Nanobody design against an enoyl-CoA hydratase/isomerase family protein

Target, from Planctomycetia: MKNIIEVRKDVPSGTIVINNPASSNALTAFGLVQLREALDDLHQEKNVRAVILTGSQHIFCSGTDLKQLQSSLDSEQMLSEHQDTELLAELLMAMLRFPKPIIAALNGPAIGSGLALALAADFIIATETATLQCPEIHRGLVPGLTLGLLDFRMGGSIAARFGLLGAAMTPTEGKQLGLVHDIVDEELVWARAHQLAVDLAHGSAQAQQMCKRLLNETIAERLETTLTLGAAMVAASRTTSHATEGINAYLEKRSPEWD

Starting nanobody (VHH, 121 residues): QVQLQESGGGLVQAGGSLRLSCAASRSINGFNNLNWYRQPPGMQRELVATIDIVDFTFYADSVKGRFTISRDRARNTVYLQMNSLKPEDTGVYYCNARGYPSILSGREDYWGQGTQVTVSS

The two are predicted to dock like this:
Amino acid sequence: MKNIIEVRKDVPSGTIVINNPASSNALTAFGLVQLREALDDLHQEKNVRAVILTGSQHIFCSGTDLKQLQSSLDSEQMLSEHQDTELLAELLMAMLRFPKPIIAALNGPAIGSGLALALAADFIIATETATLQCPEIHRGLVPGLTLGLLDFRMGGSIAARFGLLGAAMTPTEGKQLGLVHDIVDEELVWARAHQLAVDLAHGSAQAQQMCKRLLNETIAERLETTLTLGAAMVAASRTTSHATEGINAYLEKRSPEWD
Amino acid sequence: QVQLQESGGGLVQAGGSLRLSCAASRSINGFNNLNWYRQPPGMQRELVATIDIVDFTFYADSVKGRFTISRDRARNTVYLQMNSLKPEDTGVYYCNARGYPSILSGREDYWGQGTQVTVSS
Repeated sequence: MKNIIEVRKDVPSGTIVINNPASSNALTAFGLVQLREALDDLHQEKNVRAVILTGSQHIFCSGTDLKQLQSSLDSEQMLSEHQDTELLAELLMAMLRFPKPIIAALNGPAIGSGLALALAADFIIATETATLQCPEIHRGLVPGLTLGLLDFRMGGSIAARFGLLGAAMTPTEGKQLGLVHDIVDEELVWARAHQLAVDLAHGSAQAQQMCKRLLNETIAERLETTLTLGAAMVAASRTTSHATEGINAYLEKRSPEWD
Repeated sequence: QVQLQESGGGLVQAGGSLRLSCAASRSINGFNNLNWYRQPPGMQRELVATIDIVDFTFYADSVKGRFTISRDRARNTVYLQMNSLKPEDTGVYYCNARGYPSILSGREDYWGQGTQVTVSS
């Protein structure tokens, strides 16, 4: 298996790079395990004060590989798909509970569960091309993990636009709505995230840990339940005839027929 | 908000090649699908090729193996390389950039003006 998660330590930042360009930085079970290990590694580095999460090349993260998902829907691999969704839910909770700030440096689009990763970060720095996309409803799927995080970050009205309409958000719209901290040129996205890490390093690490816990603990009990139920809803949605049709239609570049 | 301009059309002999270009006035890296359509004389517009946000490509059966869609993200340009052209490929070719509905401003669906391709026997 190839390593698809790279770790770079440029104190006071530690950077995690999703580097799976053949799949546009899609998440795999192996990648989720590596991401969790990278977070643990950067936690142990005393001089790392913030974690930067970014993708390689032109995409932050494309989410679930729908071609791989299509092939697994007709087999005994359904239990394996549910386990992968649970791994993602556990990673998202680990990010929300991570004792250092996490900065999502969106070098390009964040799609589906890739958007969930960005939403689990404490800050988002984006390029102008970094659209935030929640396309699951167009594919007969449910954005169960992403929807809970959207509600947490932006409230139910915006979350409904993503989950029910399948909308996209530009970085400019994200900044207008308070989700995106700053928008920069593509070549500067890491540097801007690193500068934020430098600014964060001026504060008390212990106080920041307590503040992040307080911010997230107001919904931590409900968020953990929501992500657990969301993972089950993702898995359940994958068993429907609409998911089969929606995935096939996407891969065939045709309109789905929901009858 | 996004303007698309096709170029590269023209008259070509059967068996020949053409390369169409579609220049965008702004970045097209965030659109879900970048498409080429064509409208043959007296017929409805039909999808020819698609390249999506993750560079997955799709081709209509009538052009598979002969046409190749690609893009240059830095130049905001989409290309259609058309080889082994047949008289049946004659028509107006349109570039299309399509997104999901924008959270604040609704659906983004942009079309170019079209470029004529004529393949003579």

Residues are numbered sequentially along each chain, without an antibody numbering scheme. All structures and binding outcomes here are computed rather than measured, and they may be mistaken.

The site combines helices and loops of the target. In the starting model, the binder's CDR2 lies against target S24, P109, I111 and the stretch from Y250 to K253. CDR3 reaches target H138 and runs along the segment from R161 to L177, while CDR1 meets target T129 and Q133. Each trial makes one substitution in the best design so far, called the reference, and is compared with it. The starting nanobody is the first reference.

Trial 1. D to W at position 52, in CDR2, underperforms in silico. In the reference, the binder's D52 forms a hydrogen bond with target Y250 and a salt bridge with target K253. Tryptophan removes the negative charge and puts a large ring system in place of a short side chain. The variant cannot be placed on the target with confidence, so its contacts are unknown. Lost polar pairing and crowding are both plausible causes, and D52 stays.

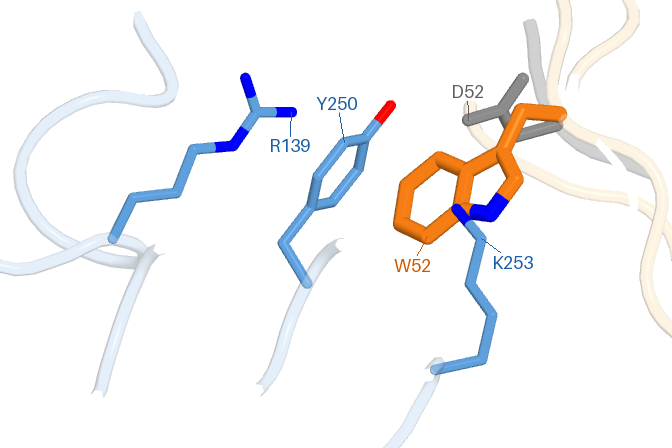
D to W at binder position 52, laid onto the earlier design's pose near target R139, Y250 and K253, with the old side chain gray, the new one orange and target residues blue. Only one of the repeated predictions is pictured each time, with dashes for its possible hydrogen bonds; some don't hold up in repeat predictions, and the text doesn't count them.

Trial 2. R to Y at position 107, in CDR3, gives stronger predicted binding. Neither side chain keeps a steady contact with the target, but the model shifts elsewhere. The binder's N29 trades its contact with target T129 for a backbone hydrogen bond to T131, and binder V54 settles against target S62 and I111. Binder Y100 loses target P135, and binder P101 loses its backbone hydrogen bond with target A168. The effect is presumably indirect, perhaps through the shape or charge of CDR3, though the contacts do not establish a cause. The Y107 design becomes the reference.

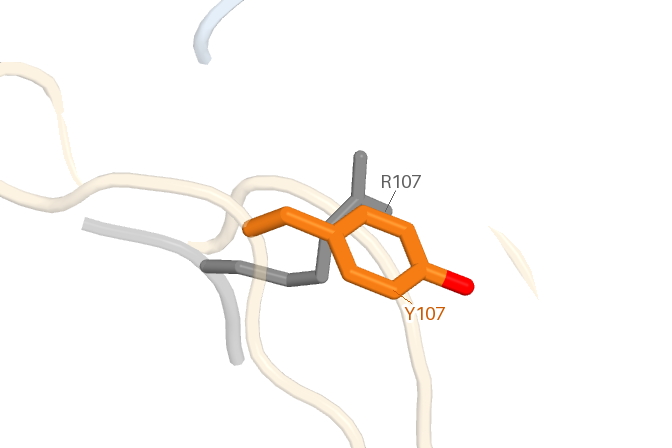
R to Y at binder position 107, with no target residue close enough to be drawn.

Trial 3. With N to T at position 32, in CDR1, predicted binding is about the same. The binder's N32 makes a hydrogen bond to target Q133, whereas the shorter, branched threonine only grazes that residue. Losing the bond has no evident cost, which suggests that it contributes little. The reference keeps N32.

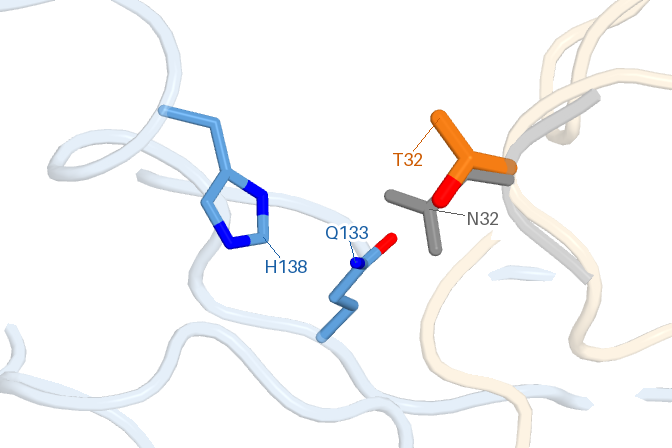
N to T at binder position 32, beside target Q133 and H138.

Trial 4. D to A at position 55, in CDR2, underperforms by a large margin in silico. The binder's D55 rests against target I59 in the reference, and the alanine variant yields no reliable bound arrangement. That modest contact hardly explains so large a drop. Aspartate often stabilizes tight turns by hydrogen bonding to nearby backbone, so it may be holding CDR2 in shape, but this is an inference. D55 is retained.

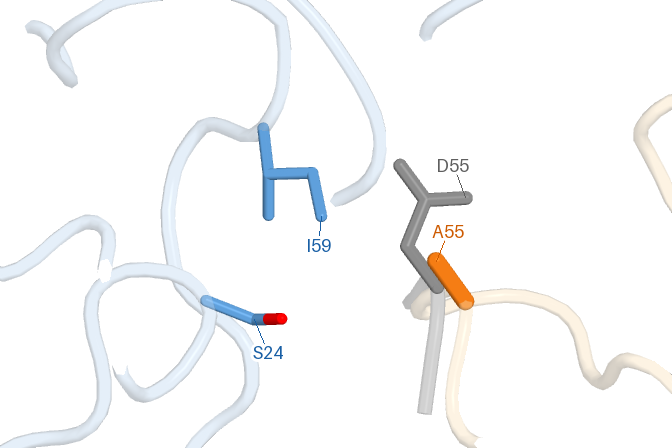
D to A at binder position 55, near target S24 and I59.

Trial 5. N to D at position 33, in CDR1, outperforms the reference in silico. The binder's N33 has only a marginal contact with target K253, while D33 forms a salt bridge with it. Aspartate is nearly the same size and shape as asparagine, so it supplies a complementary charge without needing more room. The lysine now has two acidic partners on the binder, D33 and D52, which plausibly contributes to the gain. The new reference carries D33 and Y107.

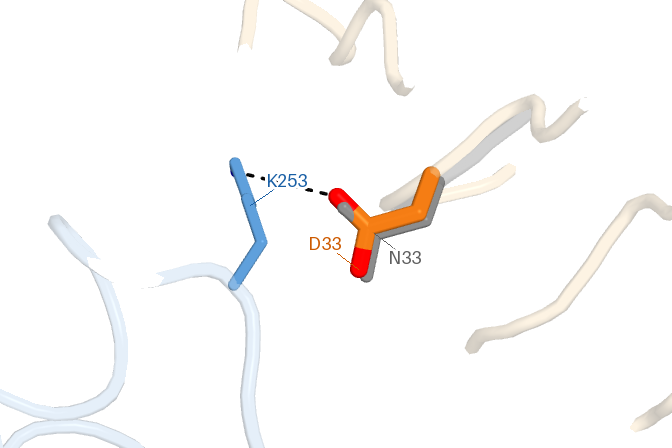
N to D at binder position 33, next to target K253.

Trial 6. N to Q at position 32 makes no appreciable difference to predicted binding. Glutamine keeps the amide group but carries it one carbon farther out, and it leans against target Q133 without making the hydrogen bond that asparagine does. Together with trial 3, this suggests that the position accepts polar side chains of several lengths and does not depend on that bond. N32 remains.

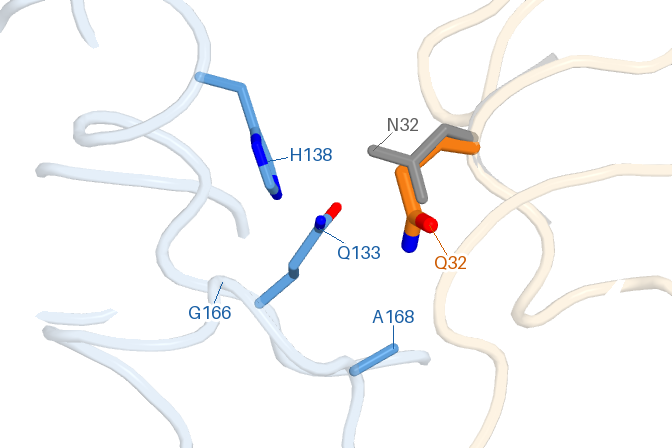
N to Q at binder position 32, among target Q133, H138, G166 and A168.

Trial 7. S to L at position 105, in CDR3, performs on a par with the reference in silico. The binder's serine just brushes target R161 and L165, and leucine brushes only L165. Elsewhere, binder N29 regains its contact with target T129. A larger hydrophobic side chain generally helps when it can be buried, and this one seems to find little surface to cover at the edge of the interface. The substitution is not carried forward.

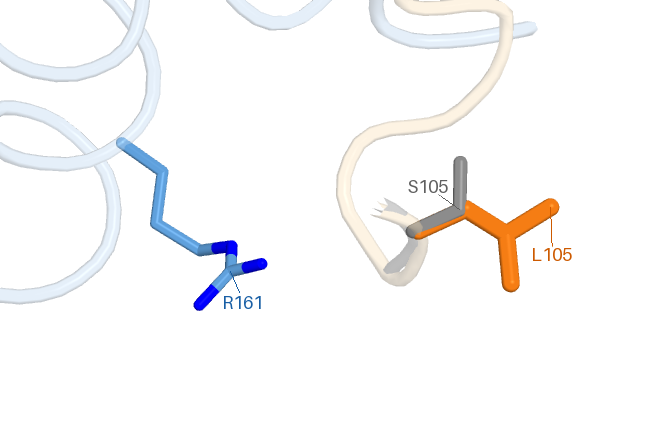
S to L at binder position 105, near target R161.

Trial 8. Predicted binding is much weaker with V to L at position 54, in CDR2. The binder's V54 makes a backbone hydrogen bond to target S24 and sits against target S62 and I111. Leucine keeps all of these and also reaches target I59, while binder I103 gains a contact with target A167. However, binder D55 loses its own contact with I59, and the hydrogen bond from binder N32 to target Q133 disappears.

That bond looked dispensable in trials 3 and 6, so a likelier explanation is that the longer side chain displaces its neighbor D55 and disturbs the seating of CDR2. Touching more of the target does not by itself improve a prediction. The reference keeps V54.

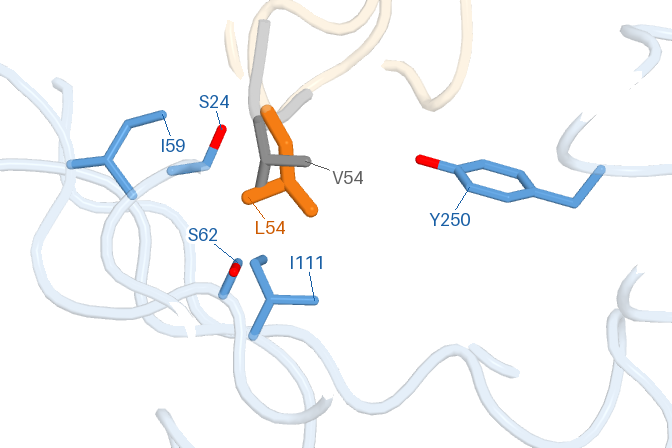
V to L at binder position 54, surrounded by target S24, I59, S62, I111 and Y250.

Trial 9. D to L at position 33 weakens predicted binding. The salt bridge from binder D33 to target K253 gives way to a glancing contact. Leucine is branched like aspartate but nonpolar, and it probably makes a poor neighbor for the charged end of a lysine while burying little in return. D33 stays.

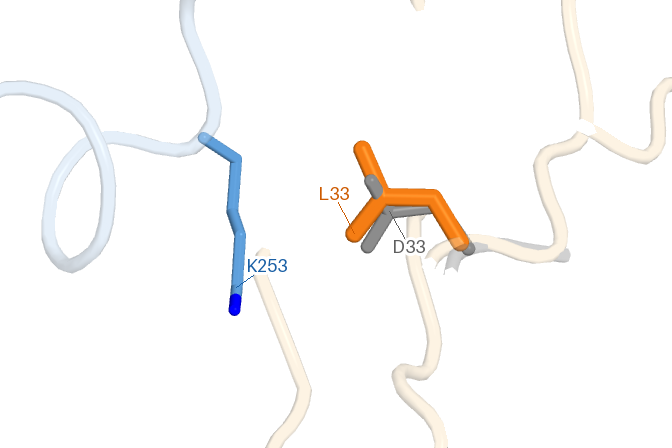
D to L at binder position 33, next to target K253.

Trial 10. L to Y at position 104, in CDR3, outperforms in silico. In the current reference, the binder's L104 makes only faint contact with target R161 and E173, whereas tyrosine lies against E173. Its flat ring can cover the carbon portion of a glutamate side chain, and its hydroxyl tolerates exposure to water. That mixed character may suit this charged helical surface better than leucine does. The reference now carries D33, Y104 and Y107.

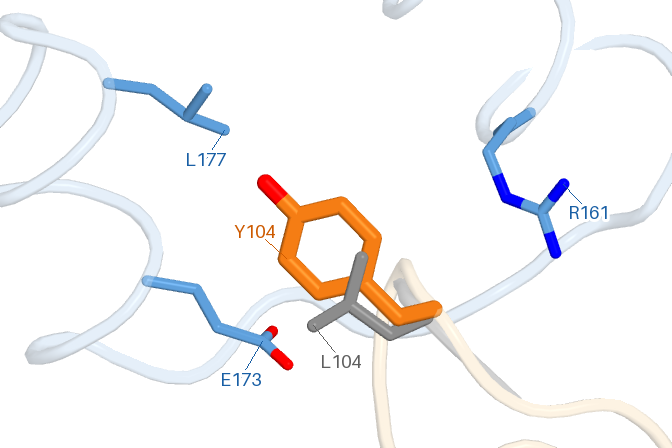
L to Y at binder position 104, near target R161, E173 and L177.

Trial 11. F to S at position 56, in CDR2, leaves predicted binding essentially unchanged. The binder's phenylalanine spreads across target Y250, L251 and K253, while serine retains only a light touch on Y250. Binder D52 also loses its close packing against K253, though it keeps the salt bridge. The contacts do not explain why this loss costs so little, but the ring appears less important than its position in the model suggests. The reference keeps F56.

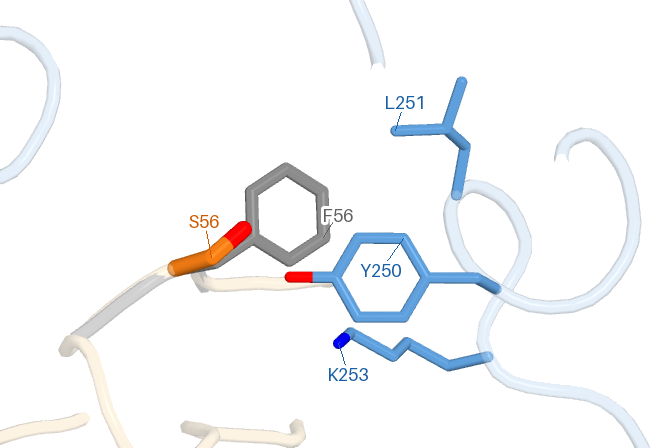
F to S at binder position 56, beside target Y250, L251 and K253.

Trial 12. G to I at position 30, in CDR1, falls short of the reference in silico. The binder's glycine skims target T131 and A168, and isoleucine makes a firmer contact with target T170. In exchange, binder N29 loses its backbone hydrogen bond to target T131, binder D52 no longer nestles against target Y250, and framework residue R73 leaves target P109. Glycine allows backbone angles that a β-branched residue resists, so isoleucine may reshape the loop or push the binder slightly out of place. G30 is retained.

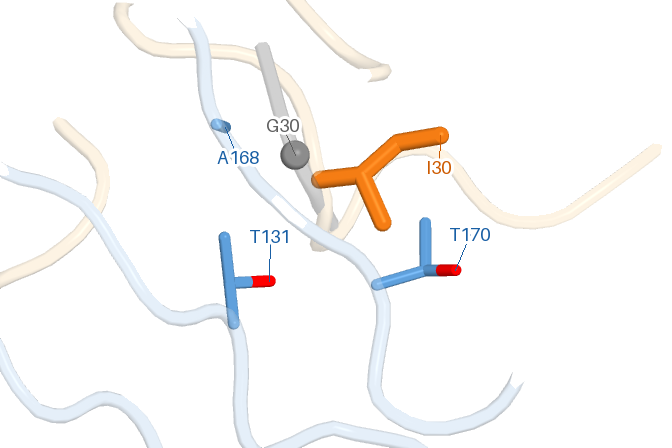
G to I at binder position 30, near target T131, A168 and T170.

Trial 13. S to F at position 102, in CDR3, neither strengthens nor weakens predicted binding appreciably. The hydrogen bond from binder S102 to target E173 is replaced by ring contacts with target T170 and E173. Binder Y104 moves off E173 and onto target I158 and R161, and binder N32 gains a hydrogen bond to target H138. The gains and losses seem to balance, suggesting that this part of CDR3 has more than one workable arrangement. S102 remains.

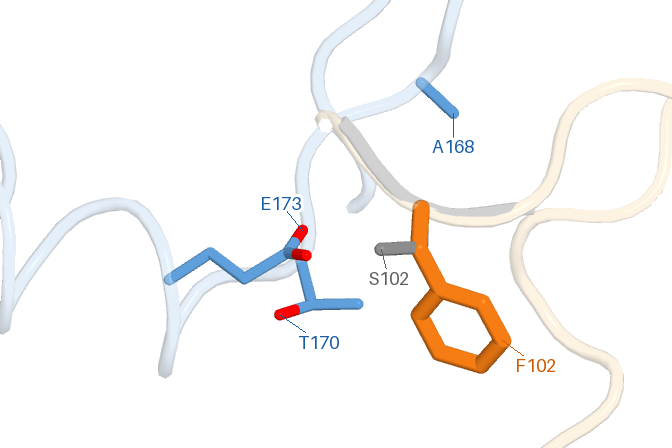
S to F at binder position 102, near target A168, T170 and E173.

Trial 14. Y to W at position 100, in CDR3, roughly matches the reference in silico. Both aromatic side chains lie against target H138, L165 and A167, and both residues make a backbone-to-backbone hydrogen bond with target A168. There is evidently room for the larger ring, but it reaches no new partner. The reference keeps Y100.

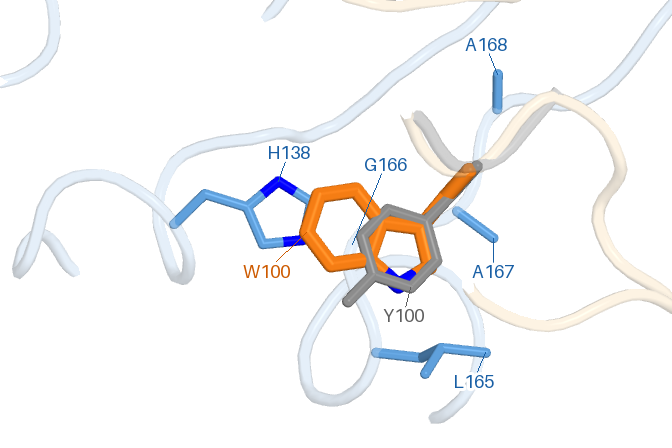
Y to W at binder position 100, among target H138, L165, G166, A167 and A168.

Trial 15. D to P at position 33 leaves predicted binding about level. Proline has no lasting contact with the target, so the salt bridge from this position to target K253 is gone. Binder D52 also loses its salt bridge with K253 and its packing against Y250 and K253. Meanwhile, binder V54 gains target I59 and binder F56 gains target K67.

Aspartate therefore does better than asparagine or leucine here, yet proline matches it without a charge. Proline may compensate by stiffening CDR1 or by allowing a somewhat different fit, so the salt bridges look like one workable solution rather than a requirement. The reference keeps D33.

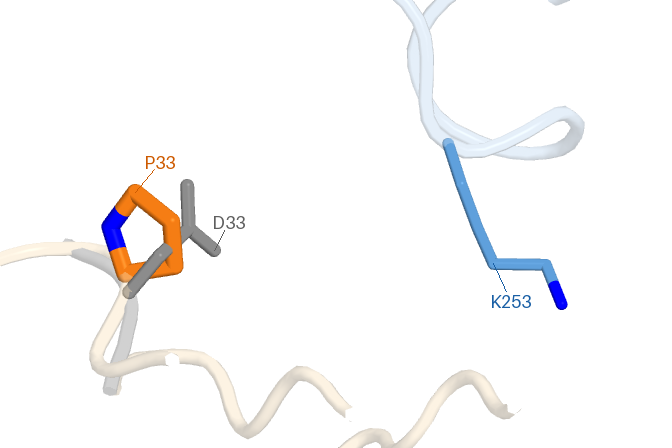
D to P at binder position 33, near target K253.

The best design overall is the one from trial 10, which combines R to Y at position 107, N to D at position 33 and L to Y at position 104. Its predicted binding is much stronger than that of the starting nanobody, and its modelled interface is of moderate confidence.

Final design: QVQLQESGGGLVQAGGSLRLSCAASRSINGFNDLNWYRQPPGMQRELVATIDIVDFTFYADSVKGRFTISRDRARNTVYLQMNSLKPEDTGVYYCNARGYPSIYSGYEDYWGQGTQVTVSS

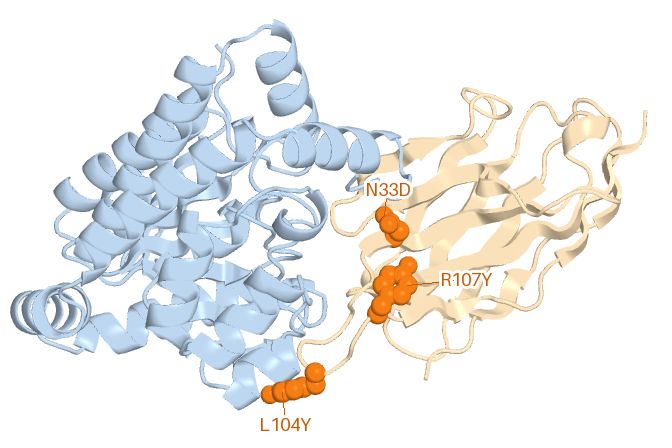
The final complex, with the target pale blue, the binder pale orange and the side chains that differ from the start shown as orange spheres.

Against this target, the predictions favor leaving the center of CDR2 as it is. Binder D52 pairs with target Y250 and K253, a compact V54 fits by target S24, S62 and I111, and D55 sits against target I59. In CDR1 they favor glycine at position 30 and an aspartate at position 33 facing target K253, with proline a comparable alternative.

In CDR3, the predictions favor tyrosine at position 104, against target E173, and at position 107, which has no steady target contact. Either tyrosine or tryptophan serves at position 100, against target H138, L165 and A167. Binder I103 appears to anchor this loop through contacts with target R161, F162, M169 and E173 and a backbone hydrogen bond with A168, although it is never varied. Binder positions 32, 56, 102 and 105 tolerate the replacements tried but gain nothing from them.

The substitutions to avoid, on these predictions, are above all leucine at position 54 and alanine at position 55, followed by the bulky hydrophobic residues tryptophan at 52, leucine at 33 and isoleucine at 30.